A tyrosine on a target loop, held by the antibody's heavy chain, is the landmark of this site on the DUF59 domain-containing protein of a Candidatus Bathyarchaeota archaeon. Nearby, the light chain covers helices bearing both hydrophobic and charged side chains. All structures and outcomes here come from prediction rather than measurement.

Target: MRWNPSHPVCEETFKTCPLANSSMRRPLMDKDTVMEVLGKVYDPEYPLSVTELKIVEEEDIDISDEGLTVQFKPTTPYCPMGGIIGILIKYALEKKLGIPVKVKVKSGSHVQEEIFNEMLNQEDKYREILKKLEDSGILKSCVSF

Starting Fv: VH: QVQLQESGPGLVKPSETLSLTCTVSGFSSDIYEDHWVRQAPGKGLEWLGVIYSDGETYYNTPFTSRLTISVDTSKNQFSLKLSSVTAADTAVYYCARDDKDNGEHWGQGTLVTVSS VL: EIVLTQSPDFQSVTPKEKVTITCRASQSIIYLLHWYQQKPDQSPKLLIKHMDFLESGIPSRFSGSGSGTDFTLTINSLEAEDAATYYCQQSLTYIRTFGQGTKLEIK

Co-folded model of the target and the binder:
Amino acid sequence: MRWNPSHPVCEETFKTCPLANSSMRRPLMDKDTVMEVLGKVYDPEYPLSVTELKIVEEEDIDISDEGLTVQFKPTTPYCPMGGIIGILIKYALEKKLGIPVKVKVKSGSHVQEEIFNEMLNQEDKYREILKKLEDSGILKSCVSF
Amino acid sequence: QVQLQESGPGLVKPSETLSLTCTVSGFSSDIYEDHWVRQAPGKGLEWLGVIYSDGETYYNTPFTSRLTISVDTSKNQFSLKLSSVTAADTAVYYCARDDKDNGEHWGQGTLVTVSS
Amino acid sequence: EIVLTQSPDFQSVTPKEKVTITCRASQSIIYLLHWYQQKPDQSPKLLIKHMDFLESGIPSRFSGSGSGTDFTLTINSLEAEDAATYYCQQSLTYIRTFGQGTKLEIK
């Protein structure tokens, strides 16, 4: 039994300031801000955030003229929820930061790496899967903001 | 390019241990998952278990007390041992690998008959 | 345990027709559903992984779709070589399960 939607950590809400970055794409964003948002994105199987589990570490964040790219490493190279974690990261960052975010699997970290990256790179596929996560309750449980 | 081949005895006596080996060639990844699946004559597919490239194993619930899956990386092999067999264990046994770089490949299957 | 129930168990079909096979999961498996083809005396062959991703080398007449609990394999213009038994498989959990199978025969 891998998913437990009743787990209390996934039901946490973020009560942070509603201020949004409205006028500048950069340099209003830094790695500490990205890591703070990701500290409130929870793994569907464990009562820990993606930063506490080292699914995303500071060196996995690339902020450049081309935008924000985040790499993530699923907890195991065969974790069935590995692609879902990427969807949660992309959703949380885009929702909180108000900009497009490229999310990809850290190279060599998952057996299904290519398919997960296709799901994350194709906007219509990403939105289709996001809707399935919403309907199942996983989205609200793991990203409460 | 990836090939899998099952090998082992085709006849096993009741109460003994069924032992099969899958030999893998042509893969280039160190991230993969190795499965055993069986099919009784005229029946559907039954998933038995998996061993991952990091050594973690998961077994289908009815088999947890009888099944062992192991790997020998030096020989590019993984193995199945099913103890205390009965006639109900008569089936074609398949090995399969899902490899990060090479995709999913299956062996041709080997029939194991449990009979006295 | 996640139970996959396929429908129909058996279907006799005419070449060139559109064929649909369904797989219903006992709980949501999101997109973690795969389709296999098994011809007589052959190993299973992966056709579609993760609901709708066509495996390399599989003809484009095969496609998949799903709603998280209800999944469909479609063969848009059946060929004689498609006579086989088709299985769905879930991988939401580390313990996989197969559906019971759907046998397609040519009329």

Binder residues carry H: or L: for the heavy or light chain, and target residues have no prefix. Numbering is sequential along each chain. Each design mutates the parent, the best design so far, and only improvements are carried forward.

## Design 1: L:Leu92Phe

Predicted engagement of the target by the L:Leu92Phe variant is essentially unchanged. Either side chain at this CDR-L3 position rests against Met81, so the ring seems to add little. L:Tyr94 loses its contact with Tyr78.

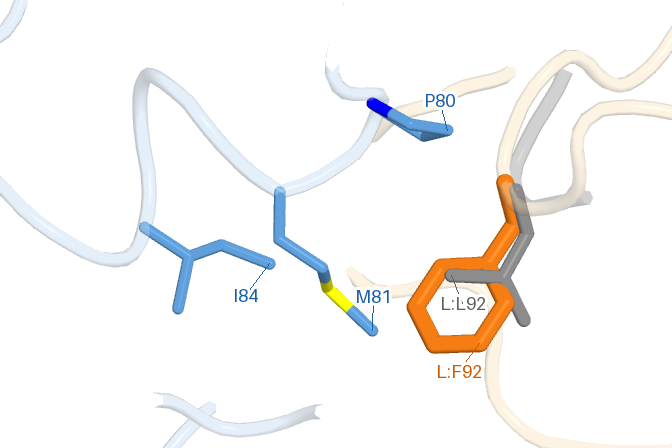
L:Leu92Phe near Pro80, Met81 and Ile84, with the old side chain gray, the new one orange and target residues blue. Throughout, dashed lines are the polar contacts of just the one model drawn; only those that persist from model to model count as bonds in the text.

## Design 2: L:Leu32Tyr

The computed binding call for L:Leu32Tyr is a large loss. The CDR-L1 leucine only grazes Pro80, and with tyrosine the binder cannot be placed reliably. The ring probably needs more room than is available.

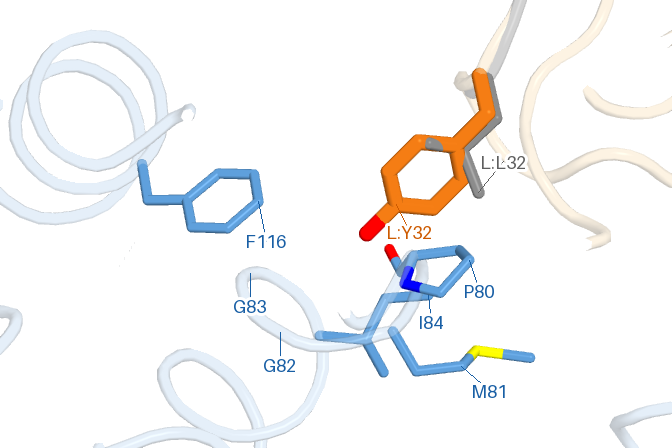
L:Leu32Tyr laid onto the parent's pose, near Pro80 through Ile84 and Phe116.

## Design 3: L:Thr93Asp

The L:Thr93Asp variant is predicted to engage the target less strongly than the parent. Threonine in CDR-L3 brushes Pro80, while aspartate finds no stable partner. An unpaired charge may be costly, but these sparse contacts do not settle the cause.

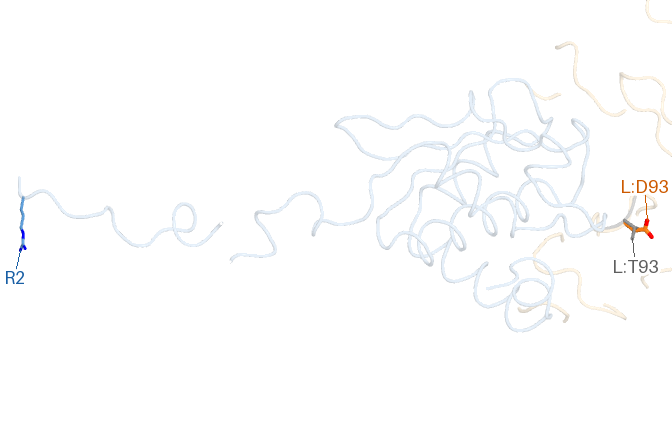
L:Thr93Asp with target Arg2.

## Design 4: H:Lys100Leu

Modelled engagement holds steady with H:Lys100Leu. The CDR-H3 lysine lies against Gly108 and Val111, and leucine against Val111 and Glu113. Lysine's hydrocarbon stretch appears to matter more here than its charge.

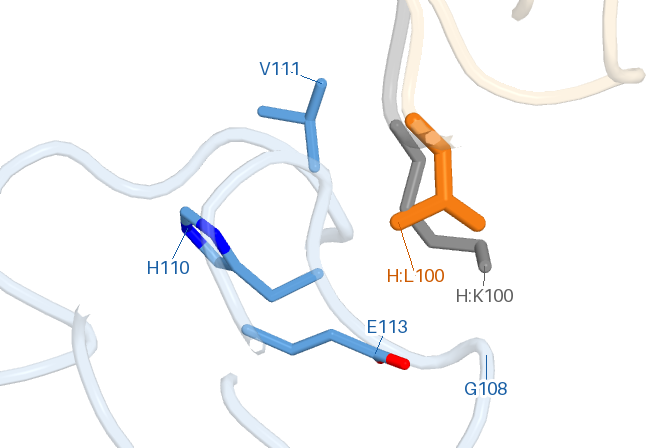
H:Lys100Leu beside Gly108, His110, Val111 and Glu113.

## Design 5: L:His50Trp

For L:His50Trp, the binding prediction is a large loss. The CDR-L2 histidine hydrogen-bonds to Gln112 and sits against Ile115 and Met119. Tryptophan keeps all of this and adds packing with Gln112 and Phe116, so the contacts alone do not explain the loss. Its bulk may strain the fit.

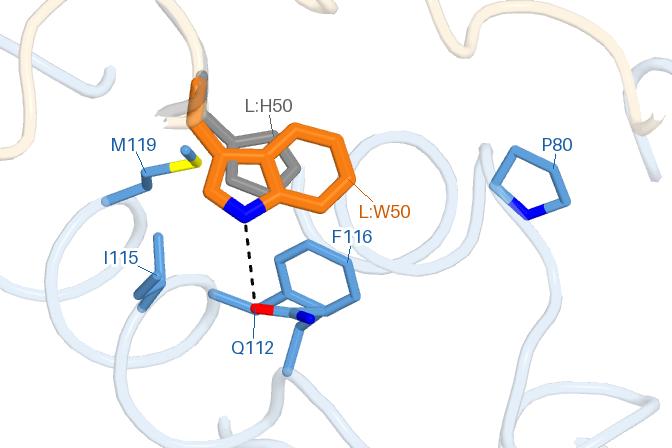
L:His50Trp among Pro80, Gln112, Ile115, Phe116 and Met119.

## Design 6: H:Glu33Met

The H:Glu33Met variant is expected to bind more strongly than the parent and replaces it. Glutamate in CDR-H1 hardly reaches Tyr78 and Val111, whereas methionine settles against both, although L:Tyr94 lets go of Tyr78. A flexible nonpolar chain plausibly suits this aromatic and aliphatic surface better than a carboxylate, which prefers water.

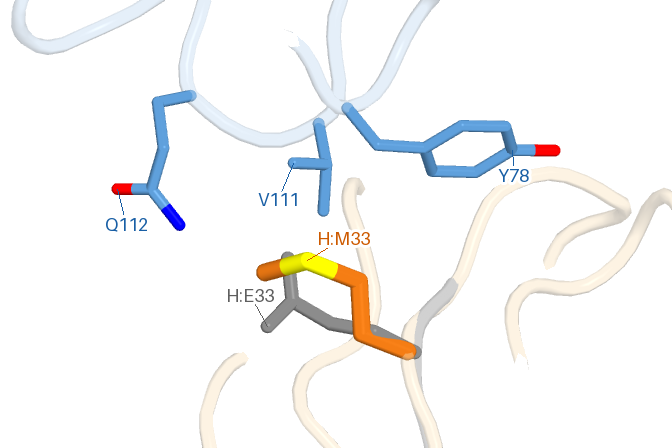
H:Glu33Met beside Tyr78, Val111 and Gln112.

## Design 7: L:Leu32Asn

Predicted engagement stays about level with L:Leu32Asn. Leucine's faint contacts with Pro80 and Ile84 give way to a hydrogen bond to the Pro80 backbone. L:Tyr31 also bonds to the Ile84 backbone and H:Ile31 meets Tyr78, while L:His50 trades its Gln112 hydrogen bond for packing. The new bonds may only repay the cost of taking polar groups out of water.

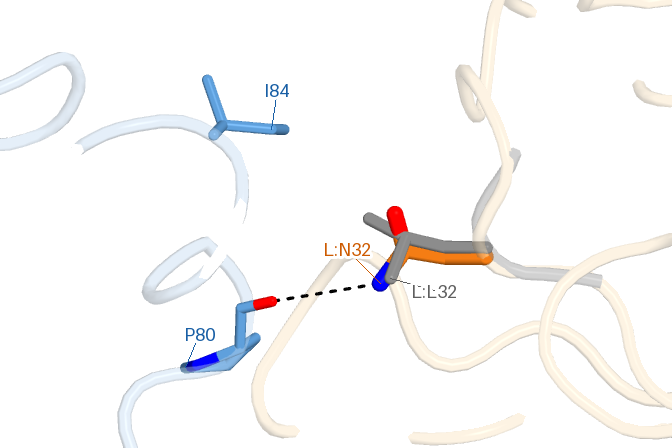
L:Leu32Asn next to Pro80 and Ile84.

## Design 8: H:Asp54Asn

The computed call for H:Asp54Asn is a large loss. The CDR-H2 aspartate lies against Tyr78 and hydrogen-bonds to it through its own backbone. With asparagine the binder adopts another pose, where this residue bonds to the Pro47 backbone and touches Leu48. The side chains are similar in size, so charge or hydrogen-bonding pattern may help set the original pose.

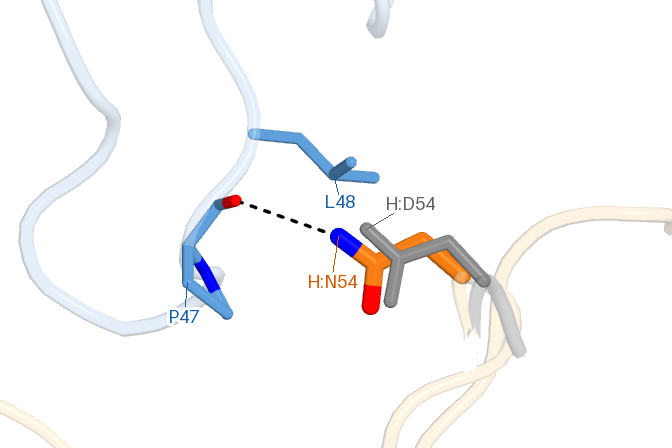
H:Asp54Asn near Pro47 and Leu48, with the parent laid onto the new pose.

## Design 9: L:Arg96Tyr

The L:Arg96Tyr variant is modelled to engage more strongly than the parent, and the mutation is kept. Neither residue at this CDR-L3 position makes lasting target contact, and L:His50 loses its hydrogen bond to Gln112. The contacts leave the gain unexplained, though an indirect effect on loop shape or charge is possible.

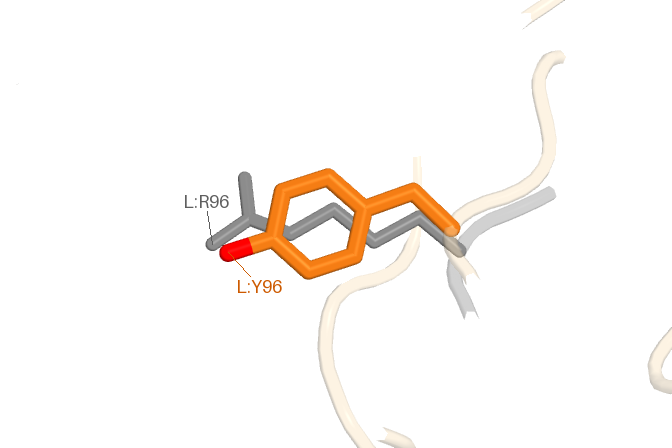
L:Arg96Tyr, with no target residue close enough to draw.

## Design 10: L:Met51Lys

Predicted engagement falls sharply with L:Met51Lys. The CDR-L2 methionine leans on Lys132, while the lysine variant yields no dependable pose. Repulsion from the target's nearby lysines is a likely cause.

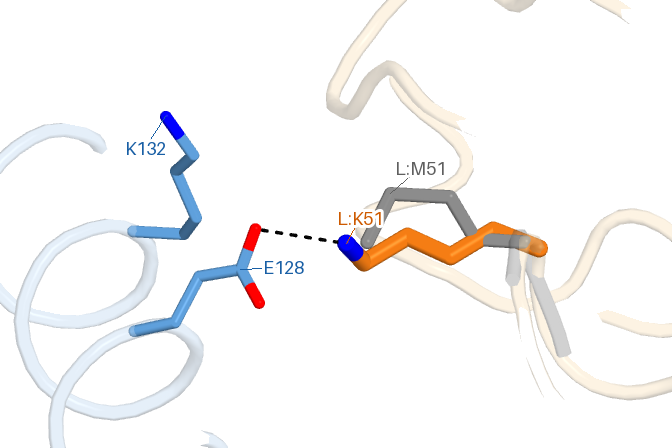
L:Met51Lys with Glu128 and Lys132.

## Design 11: L:Met51Glu

The binding prediction for L:Met51Glu is a gain, making this design the parent. Where methionine merely touches Lys132, glutamate forms salt bridges with Lys125 and Lys132, apparently outweighing the like charge of nearby Glu128. Together with the lysine result, this points to a preference for negative charge here.

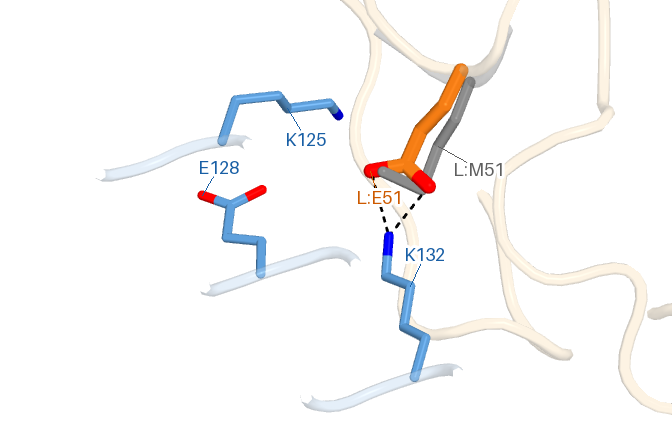
L:Met51Glu among Lys125, Glu128 and Lys132.

## Design 12: H:Tyr32Ile

The H:Tyr32Ile variant is expected to bind about as strongly as the parent. The CDR-H1 tyrosine skims Tyr78 and Val111, and isoleucine skims only Tyr78, suggesting a peripheral position. Elsewhere H:Ile31 gains contact with Tyr78, and L:Lys49 loses its hydrogen bond to Gln112.

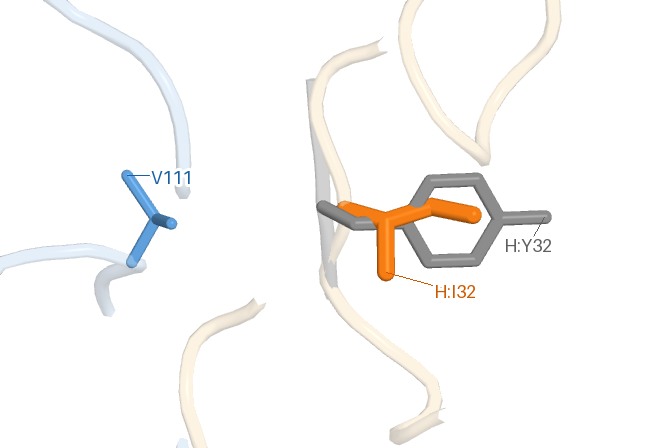
H:Tyr32Ile near Val111.

## Design 13: L:Leu32Gly

Modelled engagement drops steeply with L:Leu32Gly. Leucine's light contacts with Pro80 and Ile84 vanish. L:Tyr31 comes away from Ile84, and L:Ile30 exchanges Ile84 and Ile138 for Lys132. With asparagine tolerated and tyrosine not, a medium-sized side chain seems to support this loop without crowding it.

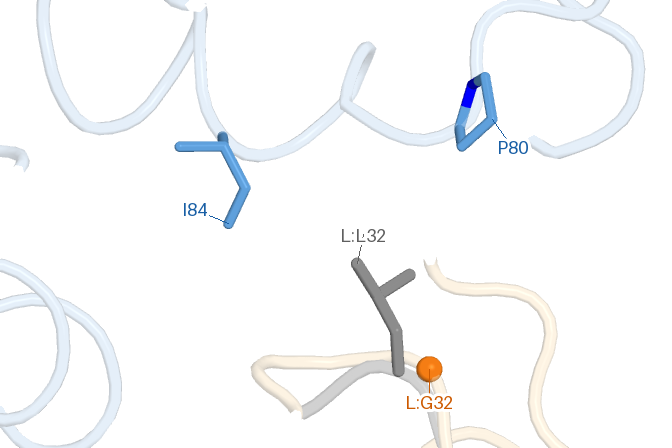
L:Leu32Gly beside Pro80 and Ile84.

## Design 14: H:Asp98Asn

The computed call for H:Asp98Asn is no appreciable change. The CDR-H3 aspartate hydrogen-bonds to Gln112, whereas asparagine only brushes Val111 and Gln112. L:Lys49 also loses its bond to Gln112, while L:His50 gains packing there. These hydrogen bonds appear dispensable or readily offset.

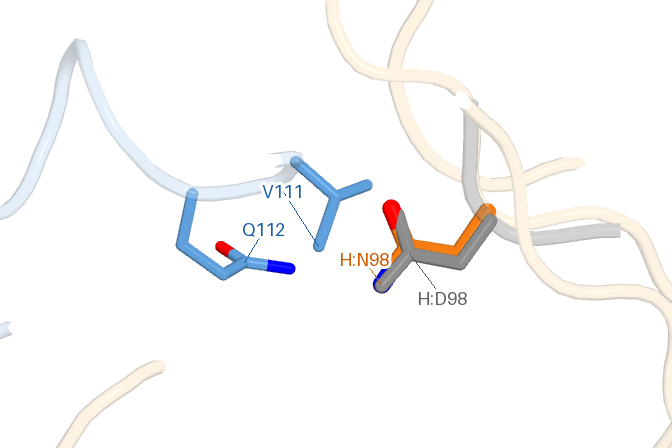
H:Asp98Asn next to Val111 and Gln112.

## Design 15: L:Tyr31Phe

The L:Tyr31Phe variant is predicted to engage about as strongly as the parent. Both rings at this CDR-L1 position nestle against Ile84, Met119 and Ile129, so the hydroxyl seems unnecessary on this hydrophobic patch.

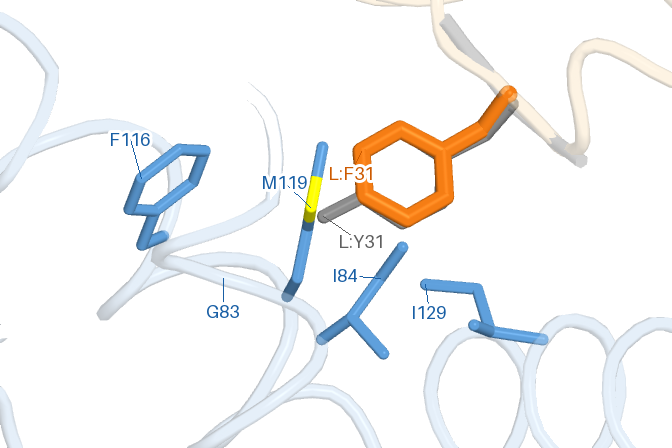
L:Tyr31Phe among Gly83, Ile84, Phe116, Met119 and Ile129.

## Design 16: L:Tyr31Trp

Expected engagement weakens greatly with L:Tyr31Trp. Tryptophan keeps tyrosine's partners and reaches Leu133, but L:Ile30 loses Ile84 and L:Lys49 loses its bond to Gln112. The patch seems sized for a single ring, with a larger one displacing its neighbours.

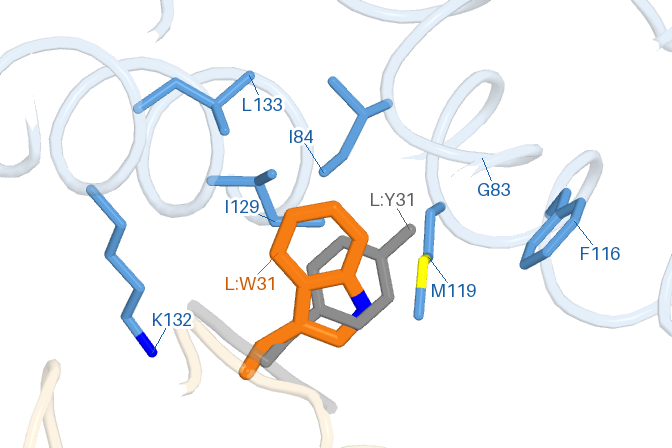
L:Tyr31Trp among Ile84, Phe116, Met119, Ile129, Lys132 and Leu133.

## Design 17: H:Ser53Asp

The binding prediction for H:Ser53Asp is essentially no change. Aspartate in CDR-H2 keeps serine's hydrogen bond to Tyr78 and adds packing there. H:Ile31 gains Gly108 and H:Lys100 forms a salt bridge with Glu113, but the hydrogen bonds from the H:Asp54 backbone to Tyr78 and from L:Lys49 to Gln112 disappear. The changes may simply cancel.

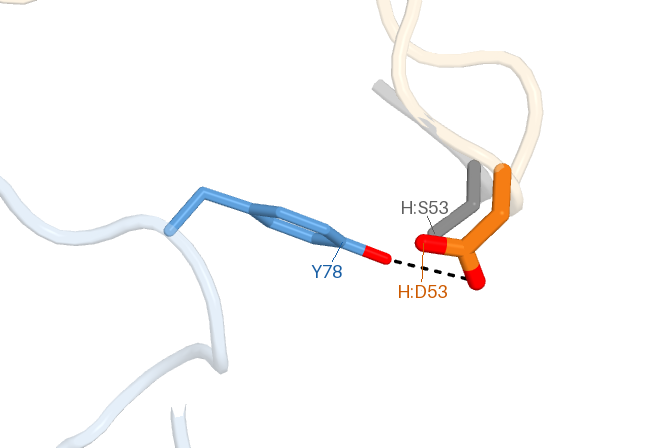
H:Ser53Asp beside Tyr78.

## What the target favors

The best design is design 11, which carries H:Glu33Met/L:Met51Glu/L:Arg96Tyr. Its interface is modelled with confidence, and it is predicted to bind far better than the starting Fv.

Final Fv: VH: QVQLQESGPGLVKPSETLSLTCTVSGFSSDIYMDHWVRQAPGKGLEWLGVIYSDGETYYNTPFTSRLTISVDTSKNQFSLKLSSVTAADTAVYYCARDDKDNGEHWGQGTLVTVSS VL: EIVLTQSPDFQSVTPKEKVTITCRASQSIIYLLHWYQQKPDQSPKLLIKHEDFLESGIPSRFSGSGSGTDFTLTINSLEAEDAATYYCQQSLTYIYTFGQGTKLEIK

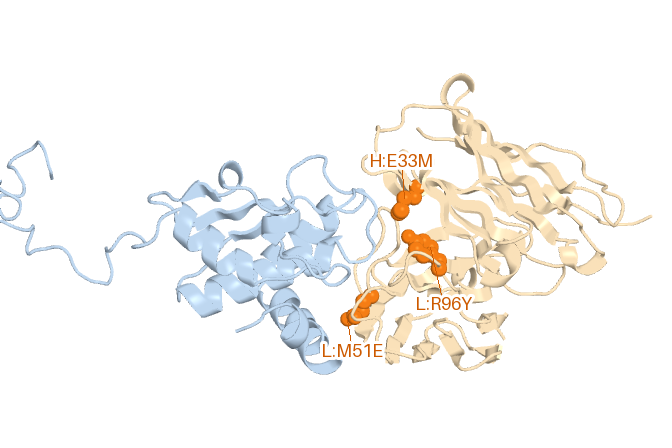
The final complex, with the target pale blue, the binder pale orange and side chains that differ from the start as orange spheres.

The predictions favor nonpolar contact with Tyr78 and Val111, supplied by H:Met33 alongside H:Ile31 and H:Tyr52, with aspartate retained at H:54. On the helices, they favor hydrophobic cover from L:Ile30, L:Phe53 and a single aromatic ring at L:31, backed by a medium-sized residue at L:32. Histidine suits L:50, and an acidic side chain at L:51 pairs with Lys125 and Lys132. Tyrosine is preferred to arginine at L:96 despite making no stable contact.

Positions H:32, H:53, H:98, H:100 and L:92 accept the substitutions tried without predicted benefit. The predictions disfavor tryptophan at L:31 or L:50, tyrosine or glycine at L:32, lysine at L:51, asparagine at H:54 and, less severely, aspartate at L:93. Overall, they reward matching the local size and charge more reliably than adding contacts.